User: The target is a trafficking protein particle complex subunit from Saccharomycetales: MGVKSIYILNKAGGLIFQRDFGDSLSKLDSNDYLVIAGTLHSVHAITTRISPVAGSSGLTVMETPSFSLHIFQSQTGIKFMILTDRQQYGIDSIASRIHHLYSDYVMKNPFYTLEMPIRCEKFDRYLGAYISTVA

The starting nanobody, numbered sequentially along its chain, is: QVQLQESGGGLVQAGGSLRLSCAASGSVSPDDIMGWYRQAPGKQRELVAAILTEDITMYANSVKGRFTISRDNAANTVYLQMNSLKPEDTAVYYCNVLRLLSPYSYIDYWGQGTQVTVSS

Computed backbone of the complex, before any changes:
């Protein structure tokens, strides 16, 4: 059980961050990546129509035969997609923590340009530390 | 052109069930995404559920586990089974067909809406 992957998209739907978590036995297979790639446009189109509201009312879940994808967006239109096993509990807390890490280590970084790929070492390190506590 | 007609709304007591139907007329493709949105007084319209393929569905977190979306491609009809209804589910429910044209463009078609009222 746990978070398998995290994707962050800019307003235009471009991928600005991606990271897989877990060992080889819990890792996404090539079919999972094809499902994600094949539905990305649809997910982006639907999520641009979701109100950027904090909390559980702002989360949307996409269910597939093998995983769940939890989606929310910031007030600036940045989209967060958390890929989990189908029975992940506590997703609201996980989403909130990821958003706080993004806010603290990416948005407040004076050298970061919004909409560009995230290359913030502290963000990546603290995200990894957090996800290891919820695996 | 696509025209959408919702049915199945009404008044129900909390804990009850309703089934919404939306029949589409005109040119609807199996590749079109069908879904349900709702709008309560004073709130923005929000996604309730969408069906991308028969195996891939999306739900607002607030309705997951209680609502089930399904689709009959031969009838060009989408359904929303709503169980364990709460007063918070009270809204006008709108049927939607979303046709994707390119990575960043799409066409929407909307129904007129059907009122769902859940009393306590």
């Amino acid at each position: 059980m746990g978070v398998k992957s995290i994707y962050i998209l800019n307003k235009a739907g471009g991928l600005i961050f991606q990271r897989d978590f877990g060992d080889s036995l819990s890792k996404l297979d090539s079919n999972d990546y094809l499902v994600i790639a094949g539905t990305l446009h649809s997910v982006h189109a639907i999520t641009t129509r979701i109100s950027p509201v904090a909390g559980s009312s702002g989360l949307t879940v996409m269910e597939t035969p093998s995983f769940s994808l939890h989606i929310f967006q910031s007030q600036t239109g940045i989209k967060f997609m958390i890929l989990t096993d189908r029975q992940q509990y506590g997703i609201d807390s996980i989403a909130s923590r990821i958003h706080h890490l993004y806010s603290d280590y990416v948005m407040k970084n004076p050298f970061y340009t919004l909409e560009m790929p995230i290359r913030c070492e502290k963000f990546d390190r603290y995200l990894g530390a957090y996800i290891s506590t919820v695996a | 052109q696509v025209q959408l007609q919702e049915s199945g709304g009404g008044l129900v007591q909390a804990g009850g069930s309703l089934r919404l139907s939306c029949a589409a007329s005109g040119s609807v493709s199996p590749d079109d995404i069908m879904g349900w949105y709702r709008q309560a007084p004073g709130k923005q319209r929000e996604l309730v559920a969408a069906i991308l393929t028969e195996d891939i569905t999306m739900y607002a977190n607030s309705v997951k586990g209680r609502f089930t979306i399904s689709r009959d491609n031969a009838a060009n009809t989408v359904y929303l089974q709503m169980n364990s209804l709460k007063p918070e589910d009270t809204a006008v429910y709108y049927c939607n067909v979303l046709r994707l044209l390119s990575p960043y463009s799409y066409i929407d078609y909307w129904g007129q809406g059907t009122q769902v009222t859940v009393s306590s």

Expert: All structures here are predicted, and the binding outcomes are computed from them rather than measured.

User: Binder N96 hydrogen-bonds to target R49, binder Y106 lies against that arginine, and binder D108 forms a salt bridge with it. What does N96Y/Y106N/D108P do?

Expert: The design ranks far lower than the starting nanobody, which remains the baseline. No reliable bound arrangement emerges. Removing the charge partner and other neighbors of target R49 probably contributes, though the substitutions cannot be judged separately.

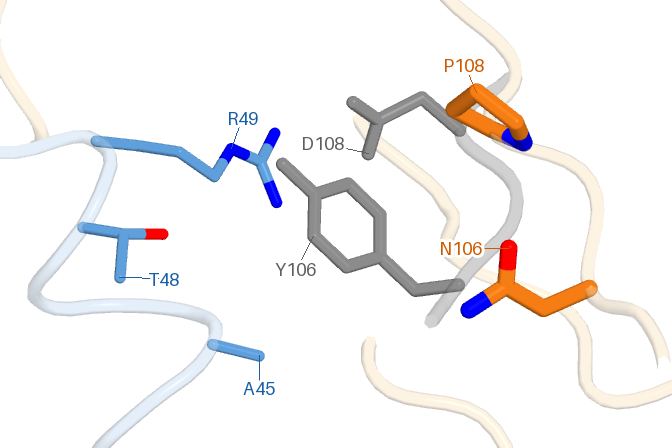
Y106N/D108P is overlaid on the earlier pose near target A45, T48 and R49, with old side chains gray, new ones orange and target residues blue. Throughout, dashed lines are the polar contacts of just the one model drawn; the text follows the consensus of the predictions, so the two can differ.

User: What about L52V/Y59R/L98F? Binder L52 touches target T39 and S42, binder Y59 pairs its backbone with target V61, and binder L98 grazes target A45, I46 and R49.

Expert: It scores below the baseline and is dropped. Binder R59 adds a salt bridge to target E63 and binder F98 makes fuller contact, but binder V52 hardly reaches target S42. Binder I33 and L47 also lose contacts, so the lost packing may outweigh the gains.

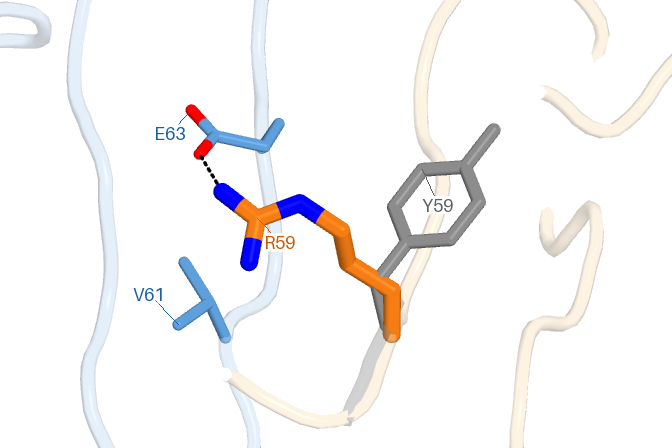
Y59R is shown with target V61 and E63.

User: How does Y59F fare, at the tyrosine whose backbone bonds to target V61?

Expert: Predicted affinity increases, and Y59F joins the baseline. The backbone bond persists and binder I56 now reaches target T39, while contacts from binder Y37 to target R49 and binder M58 to target T60 lapse. The hydroxyl seems dispensable, but these shifts do not clearly explain the gain.

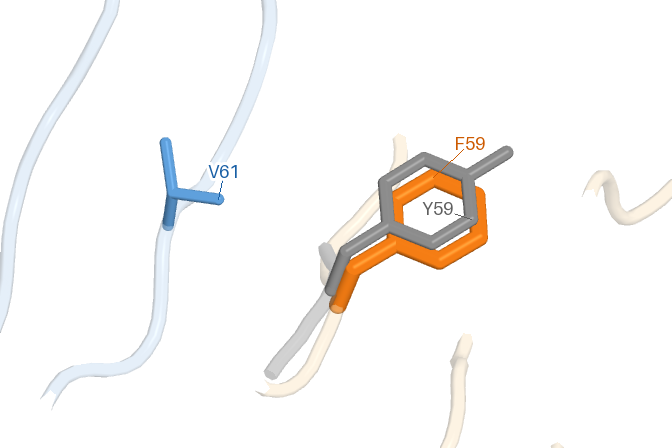
Y59F is shown beside target V61.

User: Binder T57 makes a backbone hydrogen bond with target E63. What happens with T57S?

Expert: It outperforms the baseline in silico and is carried forward. Serine keeps the bond, and elsewhere binder N96 gains a hydrogen bond to target R49. Shedding threonine's methyl group may let the paired backbones settle more comfortably.

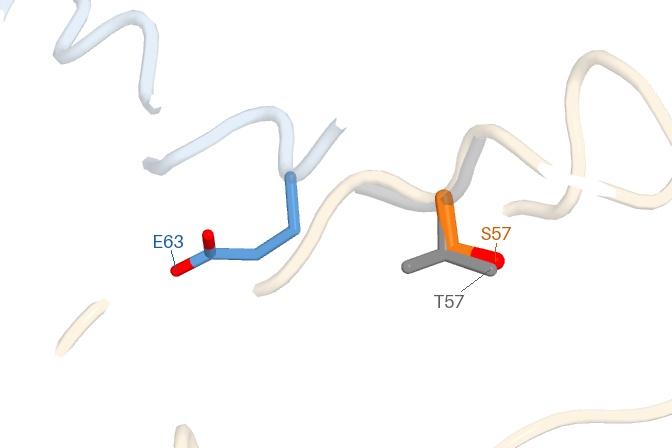
T57S is shown beside target E63.

User: And D55E, where the binder's aspartate rests against target P65?

Expert: The ranking is essentially unchanged, so the baseline keeps D55. Glutamate carries the same charge and meets the same proline, apparently gaining little from its extra length.

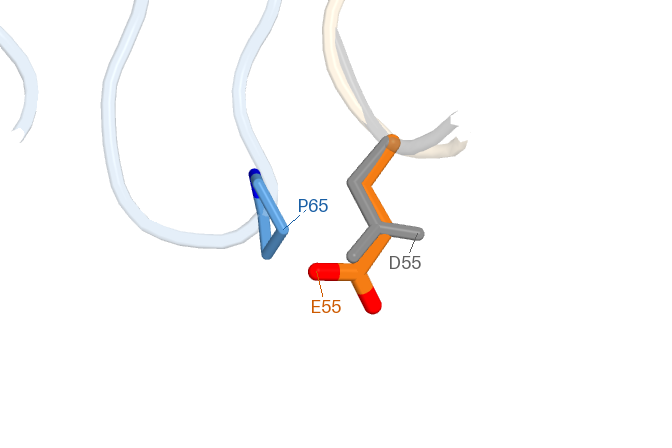
D55E appears next to target P65.

User: Binder L52 sits against target T39 and S42. What does L52F do?

Expert: It is predicted to diminish binding, and leucine stays. The ring contacts target S42, I46 and M62, but gives up target T39, and binder I33 loses its contact with target I46. The larger side chain may fit awkwardly among its present neighbors.

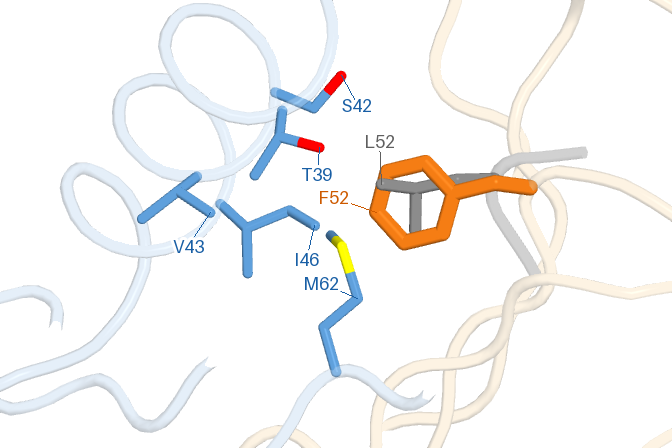
L52F is shown among target T39, S42, V43, I46 and M62.

User: What about I33V, at a binder residue that leans on target S42 and I46?

Expert: This design ranks lower and is set aside. Valine only brushes those residues, and binder W110 loses contact with target R49. With one carbon fewer, the side chain is probably too short to meet the target helix snugly.

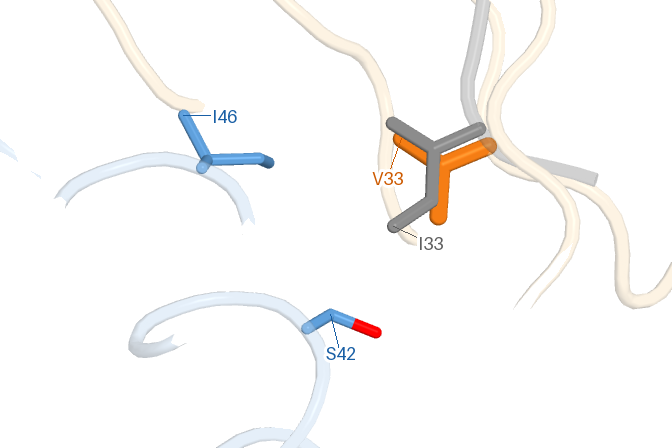
I33V appears with target S42 and I46.

User: Binder I56 contacts target M62 and T64, binder L98 contacts target A45 and R49, and binder P103 skims target H41. How does I56F/L98F/P103A do?

Expert: It scores far below the baseline and is discarded. The prediction cannot place the nanobody dependably, so the cause is uncertain. The added rings might crowd the interface, and losing proline might loosen CDR3, the binder's third variable loop.

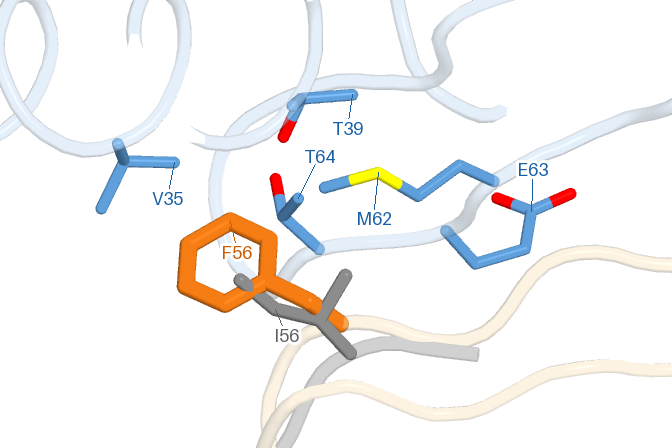
I56F is shown with target V35, T39, M62, E63 and T64.

User: What does L52S do at the binder leucine touching target T39 and S42?

Expert: Predicted affinity decreases sharply, leaving the baseline as it is. No convincing complex is modelled. A small polar serine likely cannot cover the helix surface that leucine buries, although L52F suggests that bulk alone is not enough.

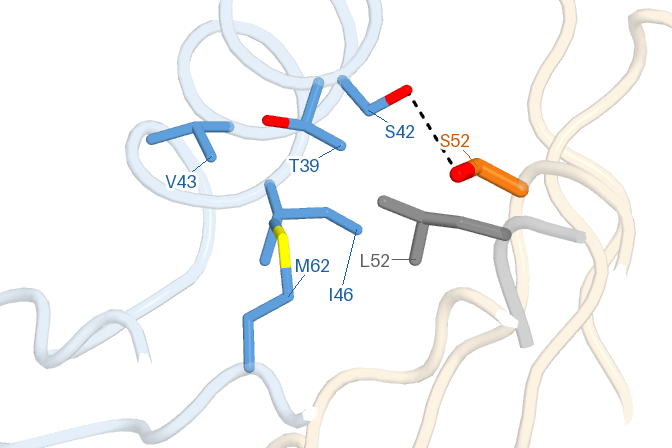
L52S is shown among target T39, S42, V43, I46 and M62.

User: How about I33V/F59I/N96V? Binder I33 meets target S42 and I46, binder F59 pairs with the backbone of target V61, and binder N96 bonds to target R49.

Expert: The design underperforms badly in silico and is not kept. Binder V33 retains only target I46, binder I59 preserves the backbone bond, and binder V96 has no lasting target contact. New contacts from binder Y37, M58 and Y106 apparently fail to compensate. I33V is unfavorable alone, but its share of this loss is unknown.

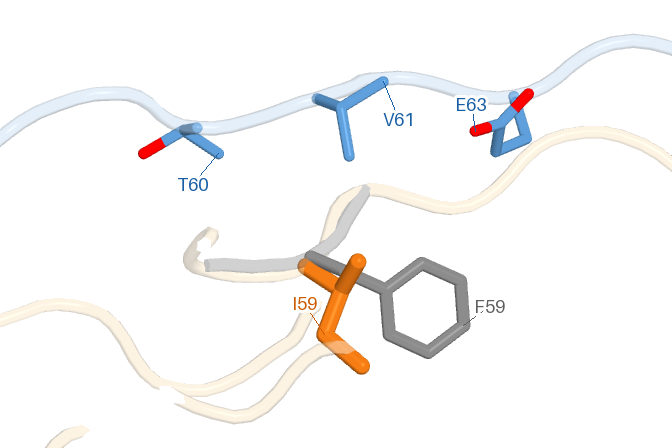
F59I appears with target T60, V61 and E63.

User: Binder P103 makes only glancing contact with target H41. What follows from P103Q?

Expert: It scores about level with the baseline, so proline remains. A backbone hydrogen bond forms to target H41, while binder N96 and W110 let go of target R49. These changes may cancel out.

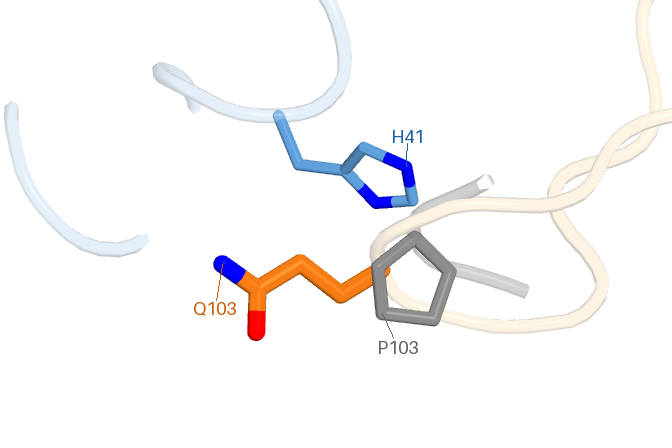
P103Q is shown beside target H41.

User: And I56Q, where the binder's isoleucine lies against target M62 and T64?

Expert: That ranks much lower, and isoleucine is retained. Glutamine hydrogen-bonds to target T39 and still touches target M62, but contact with target T64 disappears, as does the bond from binder N96 to target R49. The new hydrogen bond probably cannot repay the cost of burying an amide at a site suited to a hydrophobic group.

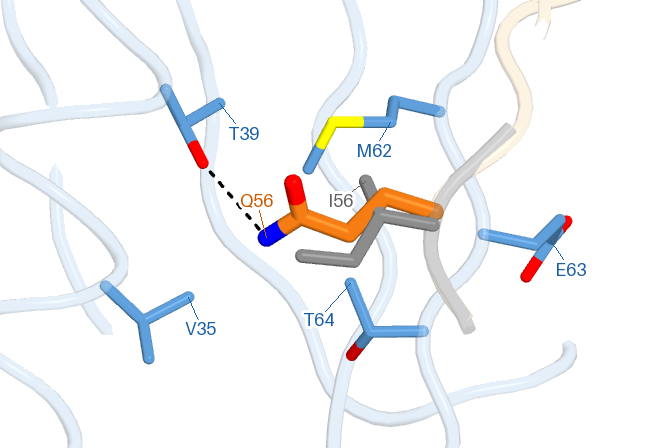
I56Q is shown with target V35, T39, M62, E63 and T64.

User: Binder L52 touches target T39 and S42, binder D55 touches target P65, and binder L100 touches target H41 and S42. What does L52F/D55E/L100G do?

Expert: The combination is predicted to boost binding and becomes the baseline. Binder F52 spreads across target T39, S42, V43, I46 and M62, and binder E55 stays on target P65. Binder G100 makes no persistent contact, but binder Y104 and Y106 now reach target H41, with the former also meeting target G13. Binder I33, N96 and S102 give up contacts.

Alone, L52F scores below its baseline and D55E is neutral. Glycine may make room for the ring and let CDR3 rearrange, but no design isolates L100G, so the credit belongs to the set.

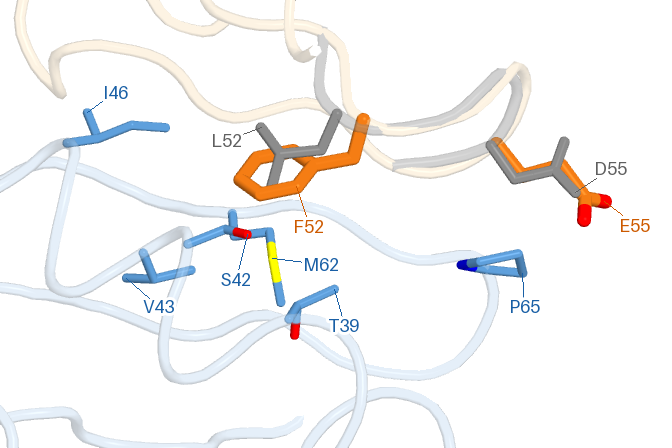
L52F/D55E appears with target T39, S42, V43, I46, M62 and P65.

User: Binder S57 bonds to target E63 backbone to backbone. How does S57G fare?

Expert: Predicted affinity decreases steeply, so serine stays. The bond survives, yet binder P103 and Y104 lose their packing against target H41, and the latter also leaves target G13. Glycine's flexibility may unsettle the paired strand and alter how the whole nanobody sits.

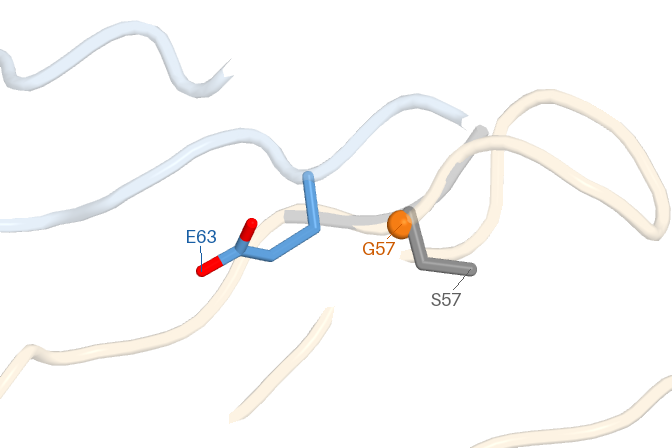
S57G is shown beside target E63.

User: What about F59I alone, at the binder position paired with target V61?

Expert: It scores well below the baseline and is rejected. The backbone pairing holds and binder P103 gains a bond to target H41, but binder L47 parts from target T60 and binder Y104 from target G13. An aromatic ring may support this stretch of the binder better than a branched side chain, though the contacts leave the size of the drop unexplained.

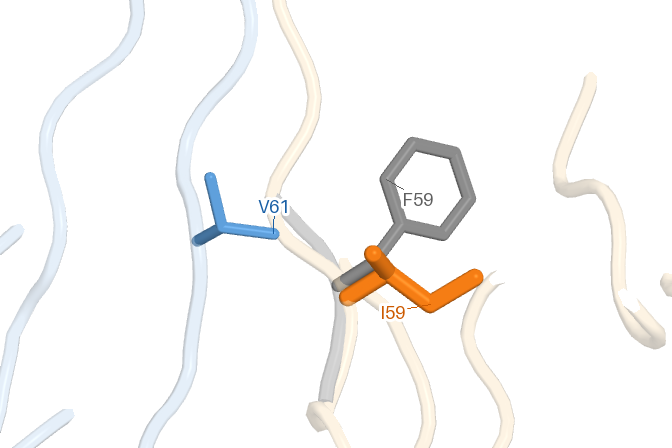
F59I is shown beside target V61.

User: Binder Y106 contacts target H41, S42 and A45, hydrogen-bonds to target S42, and bonds through its backbone to target R49. What does Y106W change?

Expert: Predicted affinity hardly moves, and tyrosine is kept. Tryptophan covers the same residues and keeps the backbone bond, but loses the hydrogen bonding to target S42. Its broader ring, plus a new contact from binder L98 to target A45, may make up the difference.

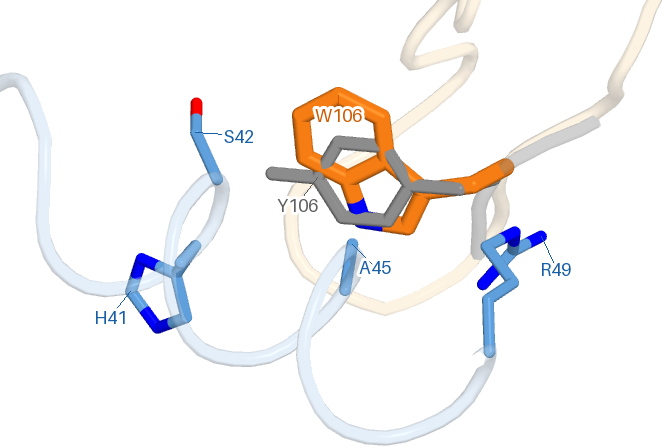
Y106W appears with target H41, S42, A45 and R49.

User: Binder I33 now just grazes target S42 and I46, binder S57 pairs with target E63, and binder D108 forms a salt bridge with target R49. How does I33N/S57I/D108N do?

Expert: It underperforms by a wide margin in silico, so the baseline stands. Binder N33 gains a hydrogen bond to target S42, and binder I57 keeps the backbone pairing. Binder N108 still touches target R49 without the salt bridge, and binder L98 slips off that arginine. The lost charge and added bulk at binder position 57 are both plausible causes, neither tested alone.

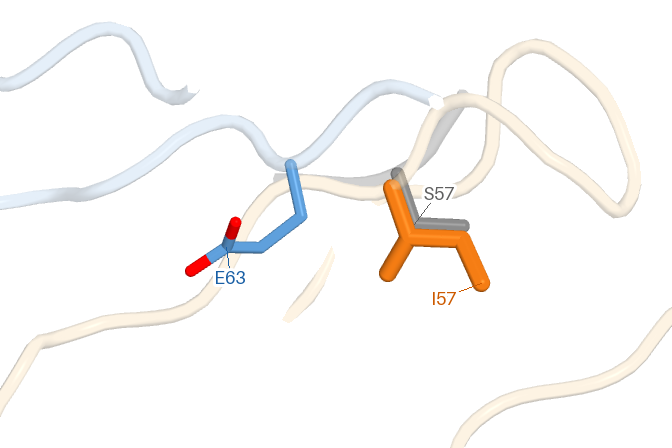
S57I is shown beside target E63.

User: Which design is best overall?

Expert: The one carrying L52F/D55E/T57S/Y59F/L100G, which ranks far higher than the start and has a confidently predicted interface: QVQLQESGGGLVQAGGSLRLSCAASGSVSPDDIMGWYRQAPGKQRELVAAIFTEEISMFANSVKGRFTISRDNAANTVYLQMNSLKPEDTAVYYCNVLRGLSPYSYIDYWGQGTQVTVSS

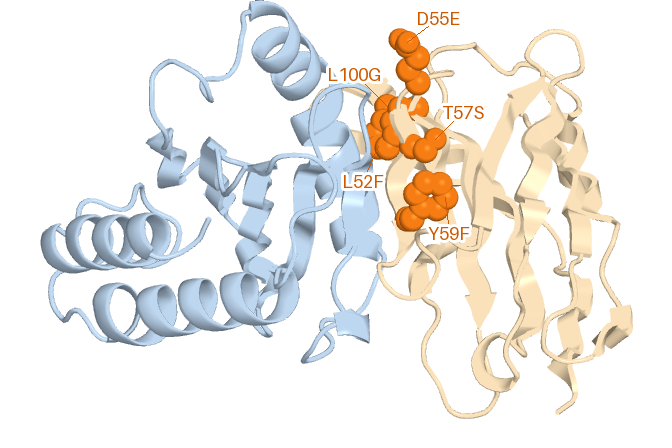
The whole final complex shows the target in pale blue, the binder in pale orange and side chains that differ from the start as orange spheres.

User: What does this target want from a binder?

Expert: The predictions favor backbone pairing from binder S57, F59 and N61 to target E63, V61 and L59, respectively. Side chains matter even where those bonds persist: serine does best at binder position 57 and phenylalanine at 59.

They also favor hydrophobic cover around target V43, I46 and M62, supplied by binder F52, I56 and M58. The ring at binder position 52 helps only in the design that also has E55 and G100; otherwise leucine is preferred. In CDR3, the best model places binder Y104 and Y106 against target H41 and the acidic binder D108 against target R49. Either acid is tolerated at binder position 55, as are glutamine at 103 and tryptophan at 106 where tried.

On the binder, the predictions argue against a small polar residue at 52, glutamine at 56, glycine at 57, isoleucine at 59 and shortening I33. Designs that remove the salt bridge to target R49 also rank much lower, though always alongside other substitutions, so keeping an acid at binder position 108 is the safer choice.